# Designing a minibinder against archaeoflavoprotein AfpA

A tryptophan, flanked on its helix by a phenylalanine and a tyrosine, stood out at this site on archaeoflavoprotein AfpA from the Asgard group.

Target sequence: MALKICWGITGAGDYLLETFNVMKEVKQKFNAKITVIISEQGVFVLKWYKMLDDIKTEFEDVRIEKGPNIPFIVGPLQTGAYKFFFVSPLSGNSTAKAAYGIADSLITNAIAQTMKGGIPVYVYPVDQKAGEFTTILPDGKKLNLKSRKLDLEIVEKLRKMEGIFILSHPNEIIKVVEELI

Starting binder, 70 residues: QRPYDRKAEDFSLEELIDLLKMAKKSVEKFNLKDFQKRLKIDPDDLKDPEAREKFASIVRSFVPVANYLD

Structure prediction before any mutation:
């Protein structure tokens, strides 16, 4: 029987390439059938990094968010049609929505309904570590930013929820698959 | 941790226009009028490589914002 995996991508770049490489390895090593679901902001980020076409070439089943229940994916997820549901990267905004039960996007709805079905969800929240980073404003000036204490607290709230498993690194995905298949 | 950041030369003109439209849509949701002036697309400017790099820089500035819009 084919191993079916769903991979959710939200609008963040952190470990995006690493997750892509891990999912390619999982597909090849385990003959997995991987359905990729991509949030609206995930599409923007993937296009900026020139990765959207690479994902569509590598994975035959790629579905782009049109609404919180469009395209069709939530029913199969919550009934266990997919052995694994991985969301990496999980944006800071989606992490907050998941932690507080807001399910108004495709991926946050998929997380909520999968958990209600008793099916575990594995997520990599990008805002889980304290740190500083530099961004470039439109006028070319640099801006130093740091993680908020609130962001870390939200991740800890999510960690305590039943049915959610926090990945500290996307490389853990292959270990999860190895151990549980 | 993040993929290699891109430059204007990595995109066709149509790809940059598409990315600018996506970035502009995000700005319109927040009604940031002063910021919207910086996203004005002038088709004649898109023939100039320096203008293309400026537009790519604008798109790049919205990539980390996606984390808070998703």
């Amino acid at each position: 029987m084919a191993l079916k995996i769903c991979w959710g991508i939200t609008g963040a770049g952190d470990y995006l390439l690493e997750t892509f490489n891990v999912m390619k390895e999982v597909k090849q090593k385990f003959n997995a059938k991987i359905t990729v679901i991509i949030s609206e902001q995930g599409v923007f980020v993937l296009k900026w990094y020139k990765m959207l076409d690479d994902i569509k070439t590598e994975f035959e089943d790629v579905r782009i968010e049109k609404g919180p229940n469009i395209p069709f994916i939530v029913g199969p997820l919550q009934t266990g049609a997919y052995k694994f549901f991985f969301v990496s990267p999980l944006s800071g905004n989606s992490t907050a929505k998941a932690a507080y039960g807001i399910a108004d996007s495709l991926i946050t709805n998929a997380i909520a309904q999968t958990m209600k079905g008793g099916i575990p969800v594995y997520v990599y929240p990008v805002d889980q570590k304290a740190g500083e980073f530099t961004t470039i404003l439109p006028d070319g000036k640099k801006l130093n930013l740091k993680s908020r204490k609130l962001d870390l607290e939200i991740v800890e709230k999510l960690r305590k929820m039943e049915g959610i498993f926090i990945l500290s690194h996307p490389n853990e995905i292959i270990k999860v698959v190895e151990e549980l298949i | 941790q993040r993929p290699y950041d891109r430059k204007a030369e990595d995109f066709s003109l149509e790809e940059l226009i598409d990315l600018l439209k996506m970035a502009k849509k995000s700005v319109e949701k927040f009604n940031l009028k002063d910021f919207q002036k910086r996203l004005k697309i002038d088709p004649d400017d898109l023939k100039d490589p320096e203008a293309r790099e400026k537009f790519a820089s604008i798109v790049r500035s919205f990539v980390p914002v996606a984390n808070y819009l998703d």

That tryptophan was the target's W48, and its neighbours were F44 and Y49. The binder met them with its opening loop and helices 1 and 4. Every structure and outcome here was a model's prediction, untested by experiment.

1. Against the target, the Q1->N + A23->I mutant was predicted to perform on par with the start, which remained the working design. Asparagine kept glutamine's packing and backbone hydrogen bond with target Y15. On helix 1, isoleucine rested against target F44, which alanine had only grazed, but the added contact brought no evident gain.

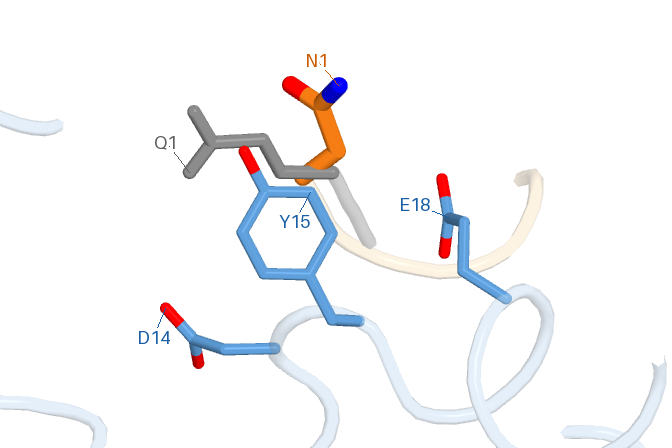
Binder substitution Q1->N, with the old side chain gray, the new one orange, and target D14, Y15 and E18 blue. Throughout, dashed lines are the polar contacts of just the one model drawn; only those that persist from model to model count as bonds in the text.

2. If I had to sum up the prediction for S26->E + F62->A, it would be far worse. The mutant could not be placed reliably, leaving no new contacts to read. Binder S26 had only brushed target Q41, whereas F62 on helix 4 had leaned on target F44. I suspected the lost ring, though the added charge could also have mattered.

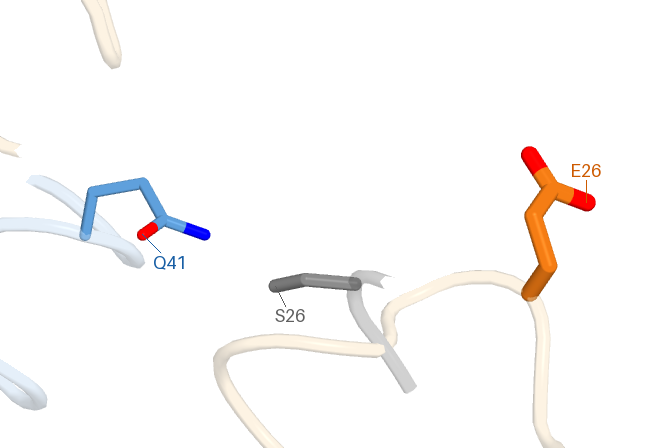
Binder S26->E near target Q41, with the mutant laid onto the earlier design's pose.

3. With R6->M + P64->V, the binder was expected to hold more tightly, and this became the working design. In the opening loop, methionine stayed against target W48 and Y49, giving up arginine's contact with target K50 and hydrogen bond to the Y49 backbone. On helix 4, valine reached target F133, where proline had skimmed target T135. Methionine suits aromatic surfaces, and replacing proline can ease a helix, so either could have helped.

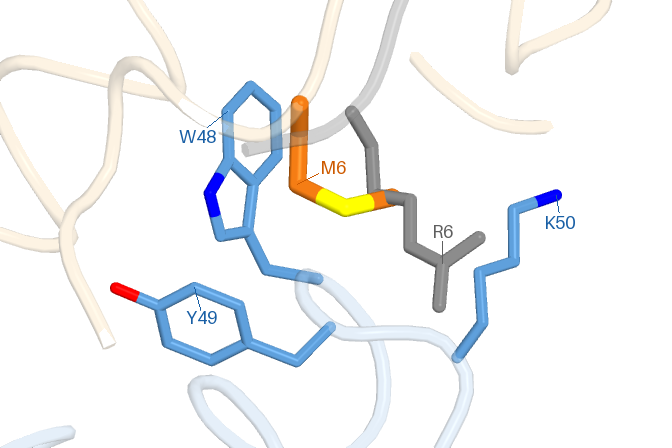
Binder R6->M beside target W48, Y49 and K50.

4. Against the working design, D10->E + F62->I was predicted to make a far poorer binder. Loop position 10 kept its backbone hydrogen bond to target K50, and isoleucine still met target F44, so the contacts did not explain the drop. Both mutants lacking binder F62 had fared badly, hinting that its ring mattered, though neither changed it alone.

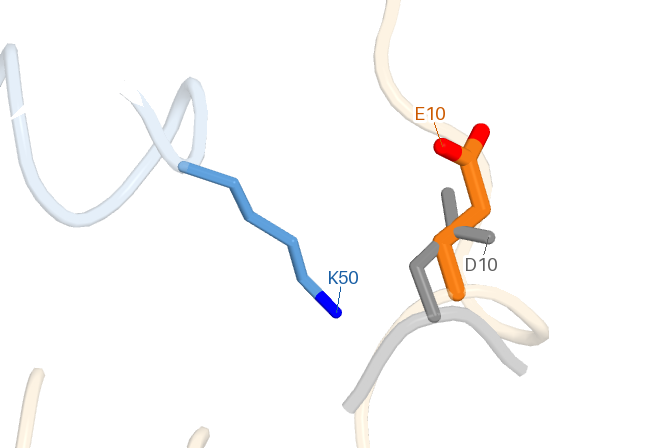
Binder D10->E beside target K50.

5. The R60->Q + N67->D mutant performed far worse in the model. On helix 4, glutamine kept arginine's contact with target W48 and added target L137 and P138. Aspartate preserved asparagine's backbone bonds to target G11, G92 and N93, but a hydrogen bond to target D127 gave way to two neighbouring negative charges, a plausible source of repulsion.

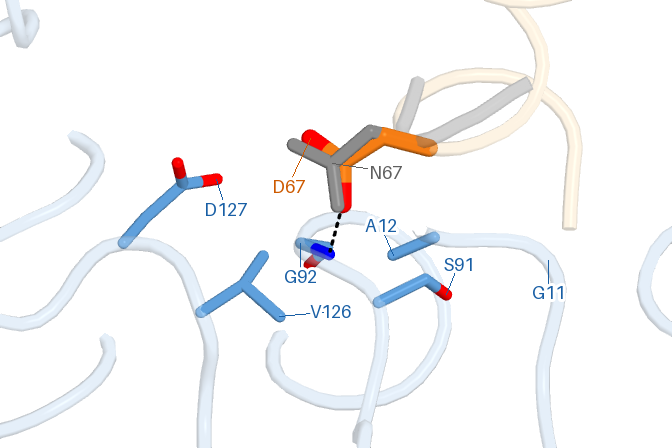
Binder N67->D among target G11, S91, G92 and D127.

6. My word for the computed effect of R60->Q alone was worse. Glutamine added target P138 to the contact with target W48, which offered no clear reason for the loss. The drop was smaller than the preceding pair's, suggesting that aspartate at binder position 67 had done harm of its own.

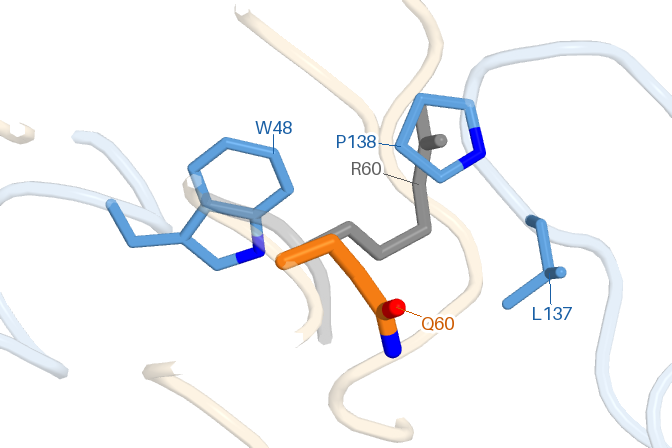
Binder R60->Q beside target W48, L137 and P138.

7. Once Q1->G + F30->Y went in, modelled binding tightened, and both substitutions were kept. Glycine gave up glutamine's packing against target L17 and Y49 and its backbone bond to target G13. On helix 1, tyrosine just reached target Q41, where phenylalanine had found no steady partner. The benefit may have been indirect, since salt bridges appeared from binder R2 to target D14 and from binder K29 to target E40.

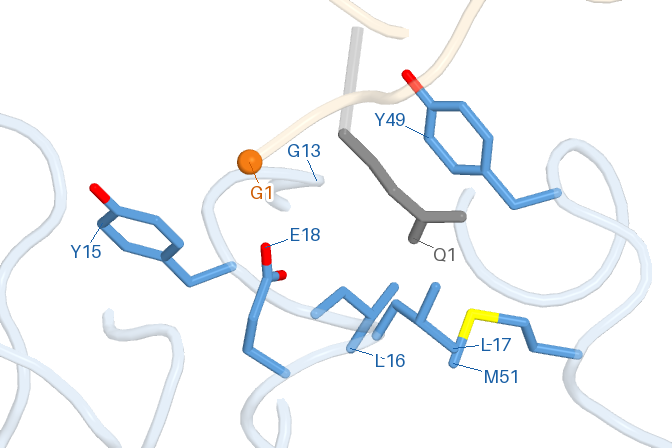
Binder Q1->G near target G13, Y15, L17, E18 and Y49.

8. Y4->R + R60->Q was predicted to give a better binder, and it became the working design. In the loop, tyrosine had grazed target Y49, and arginine lightly touched both that ring and target K50. Glutamine again extended position 60 from target W48 to L137 and P138. Since R60->Q alone had hurt, the gain may have come from binder R4, the pairing, or the changed background.

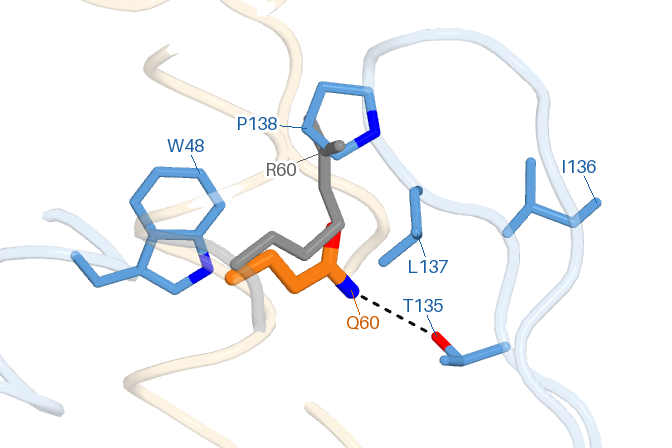
Binder R60->Q with target W48 and T135 through P138.

9. In the calculation, S57->N + N67->P performed worse than the working design. On helix 4, position 57 traded its hydrogen bond with target D139 for one to the backbone of target P138. Proline lost all of binder N67's bonds, to target G11, G92, N93 and D127. With no hydrogen bond donor to offer, it seemed the likelier cause.

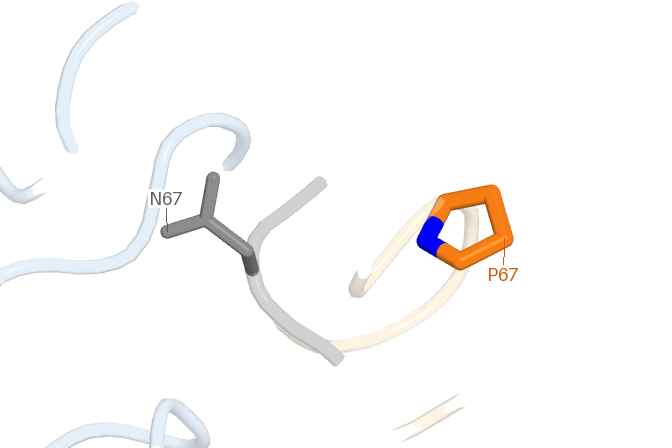
Binder N67->P, with the old binder laid onto the new pose and no target residue near enough to draw.

10. Put briefly, the forecast for F11->L + A66->T was far worse. In the loop, leucine kept phenylalanine's contact with target W48 but lost target K50. On helix 4, alanine had sat against target G11; threonine hydrogen-bonded to that backbone and also met target Q41, F44 and V45. Its branched side chain may have crowded the spot, or the binder may have missed the F11 ring.

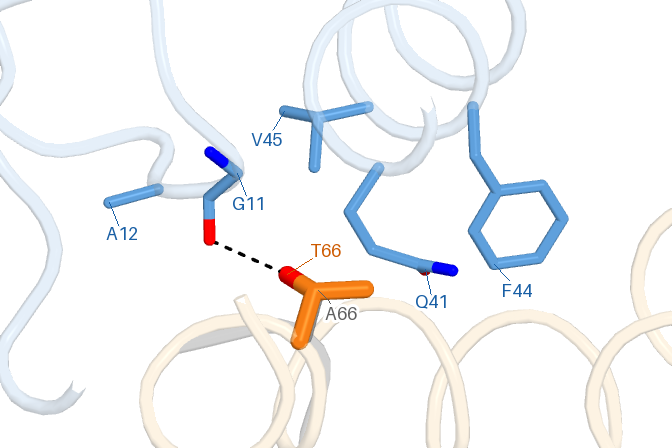
Binder A66->T among target G11, Q41, F44 and V45.

11. With M6->D + S26->N, the binder was expected to hold far more loosely. Asparagine kept the hydrogen bond that serine by then made to target Q41. Aspartate, however, lost nearly all of methionine's packing against target W48, Y49 and K50, probably because a short, charged side chain covered those rings poorly.

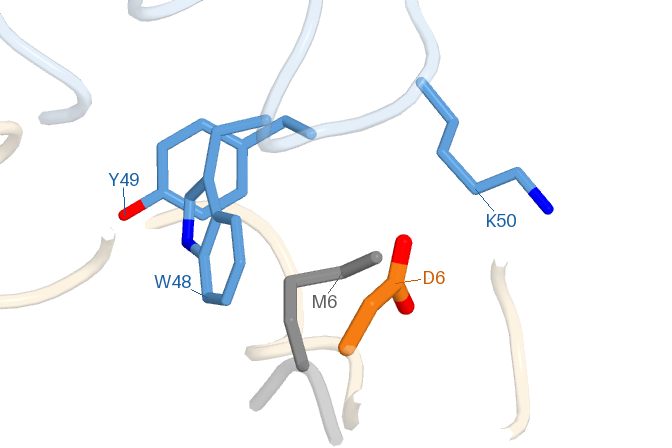
Binder M6->D beside target W48, Y49 and K50.

12. M6->L by itself was predicted to leave a poorer binder. Leucine met the same target residues as methionine, W48, Y49 and K50, so the contacts gave no explanation. Perhaps methionine's flexible, unbranched chain fitted the rings more closely.

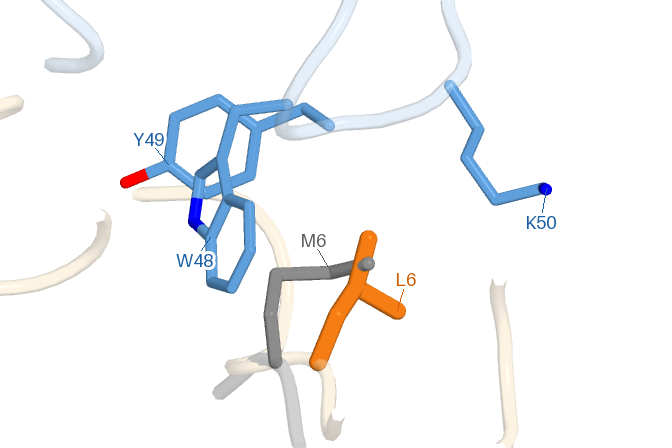
Binder M6->L against target W48, Y49 and K50.

13. The D18->E + S57->G mutant was computed to perform about as well as the working design, and was not kept. On helix 1, glutamate preserved aspartate's salt bridge to target K47. Glycine lost serine's hydrogen bond to target D139, so that bond was probably dispensable or offset by new contacts elsewhere.

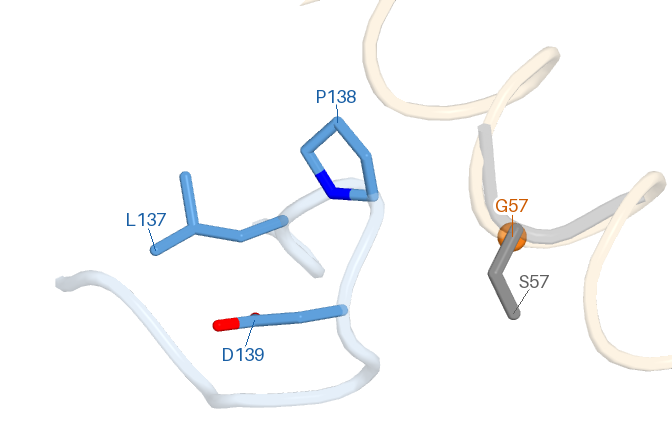
Binder S57->G near target L137, P138 and D139.

14. In a word, the prediction for V59->A was better, and the substitution was carried forward. On helix 4, valine had touched target F44 and W48, while alanine touched only W48. The lost contact did not explain the gain, though a smaller side chain may have let the helix settle more comfortably.

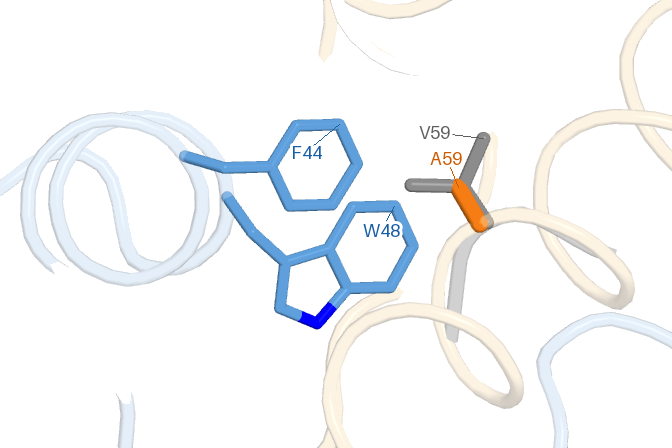
Binder V59->A beside target F44 and W48.

15. Once M6->L + A56->G was introduced, modelled binding loosened, and the working design stood. Leucine again matched methionine's contacts. On helix 4, glycine lost alanine's packing against target P138, and binder Q60 left target L137 and P138. Leucine had already hurt alone, so glycine's share remained uncertain.

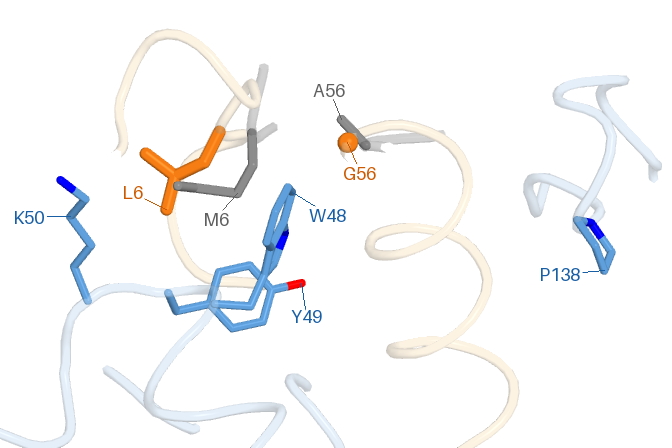
Binder M6->L + A56->G with target W48, Y49, K50 and P138.

The best design overall was mutant 14, carrying Q1->G + Y4->R + R6->M + F30->Y + V59->A + R60->Q + P64->V. It was predicted to bind far better than the start, with a confidently modelled interface.

Final sequence: GRPRDMKAEDFSLEELIDLLKMAKKSVEKYNLKDFQKRLKIDPDDLKDPEAREKFASIAQSFVVVANYLD

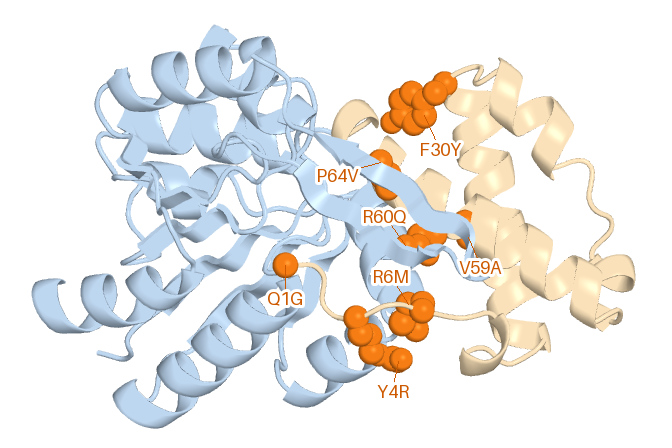
The whole final complex, with the target pale blue, the binder pale orange, and side chains that differ from the start as orange spheres.

So what did this target want? The predictions favored nonpolar cover for its F44, W48 and Y49, supplied by binder M6, F11, L19, M22, F62 and V63. Single substitutions supported methionine over leucine at binder position 6 and alanine over valine at 59. Paired ones suggested, less firmly, keeping phenylalanine at 11 and 62 and alanine at 66.

Around that patch, the favored binder placed N67 to hydrogen-bond with the target's loop backbone and D127, while binder E15, D18 and K29 formed salt bridges with target K50, K47 and E40, respectively. The likely things to avoid in the binder were aspartate at 6, aspartate or proline at 67, and extra bulk at 59 or 66, even when it added contacts.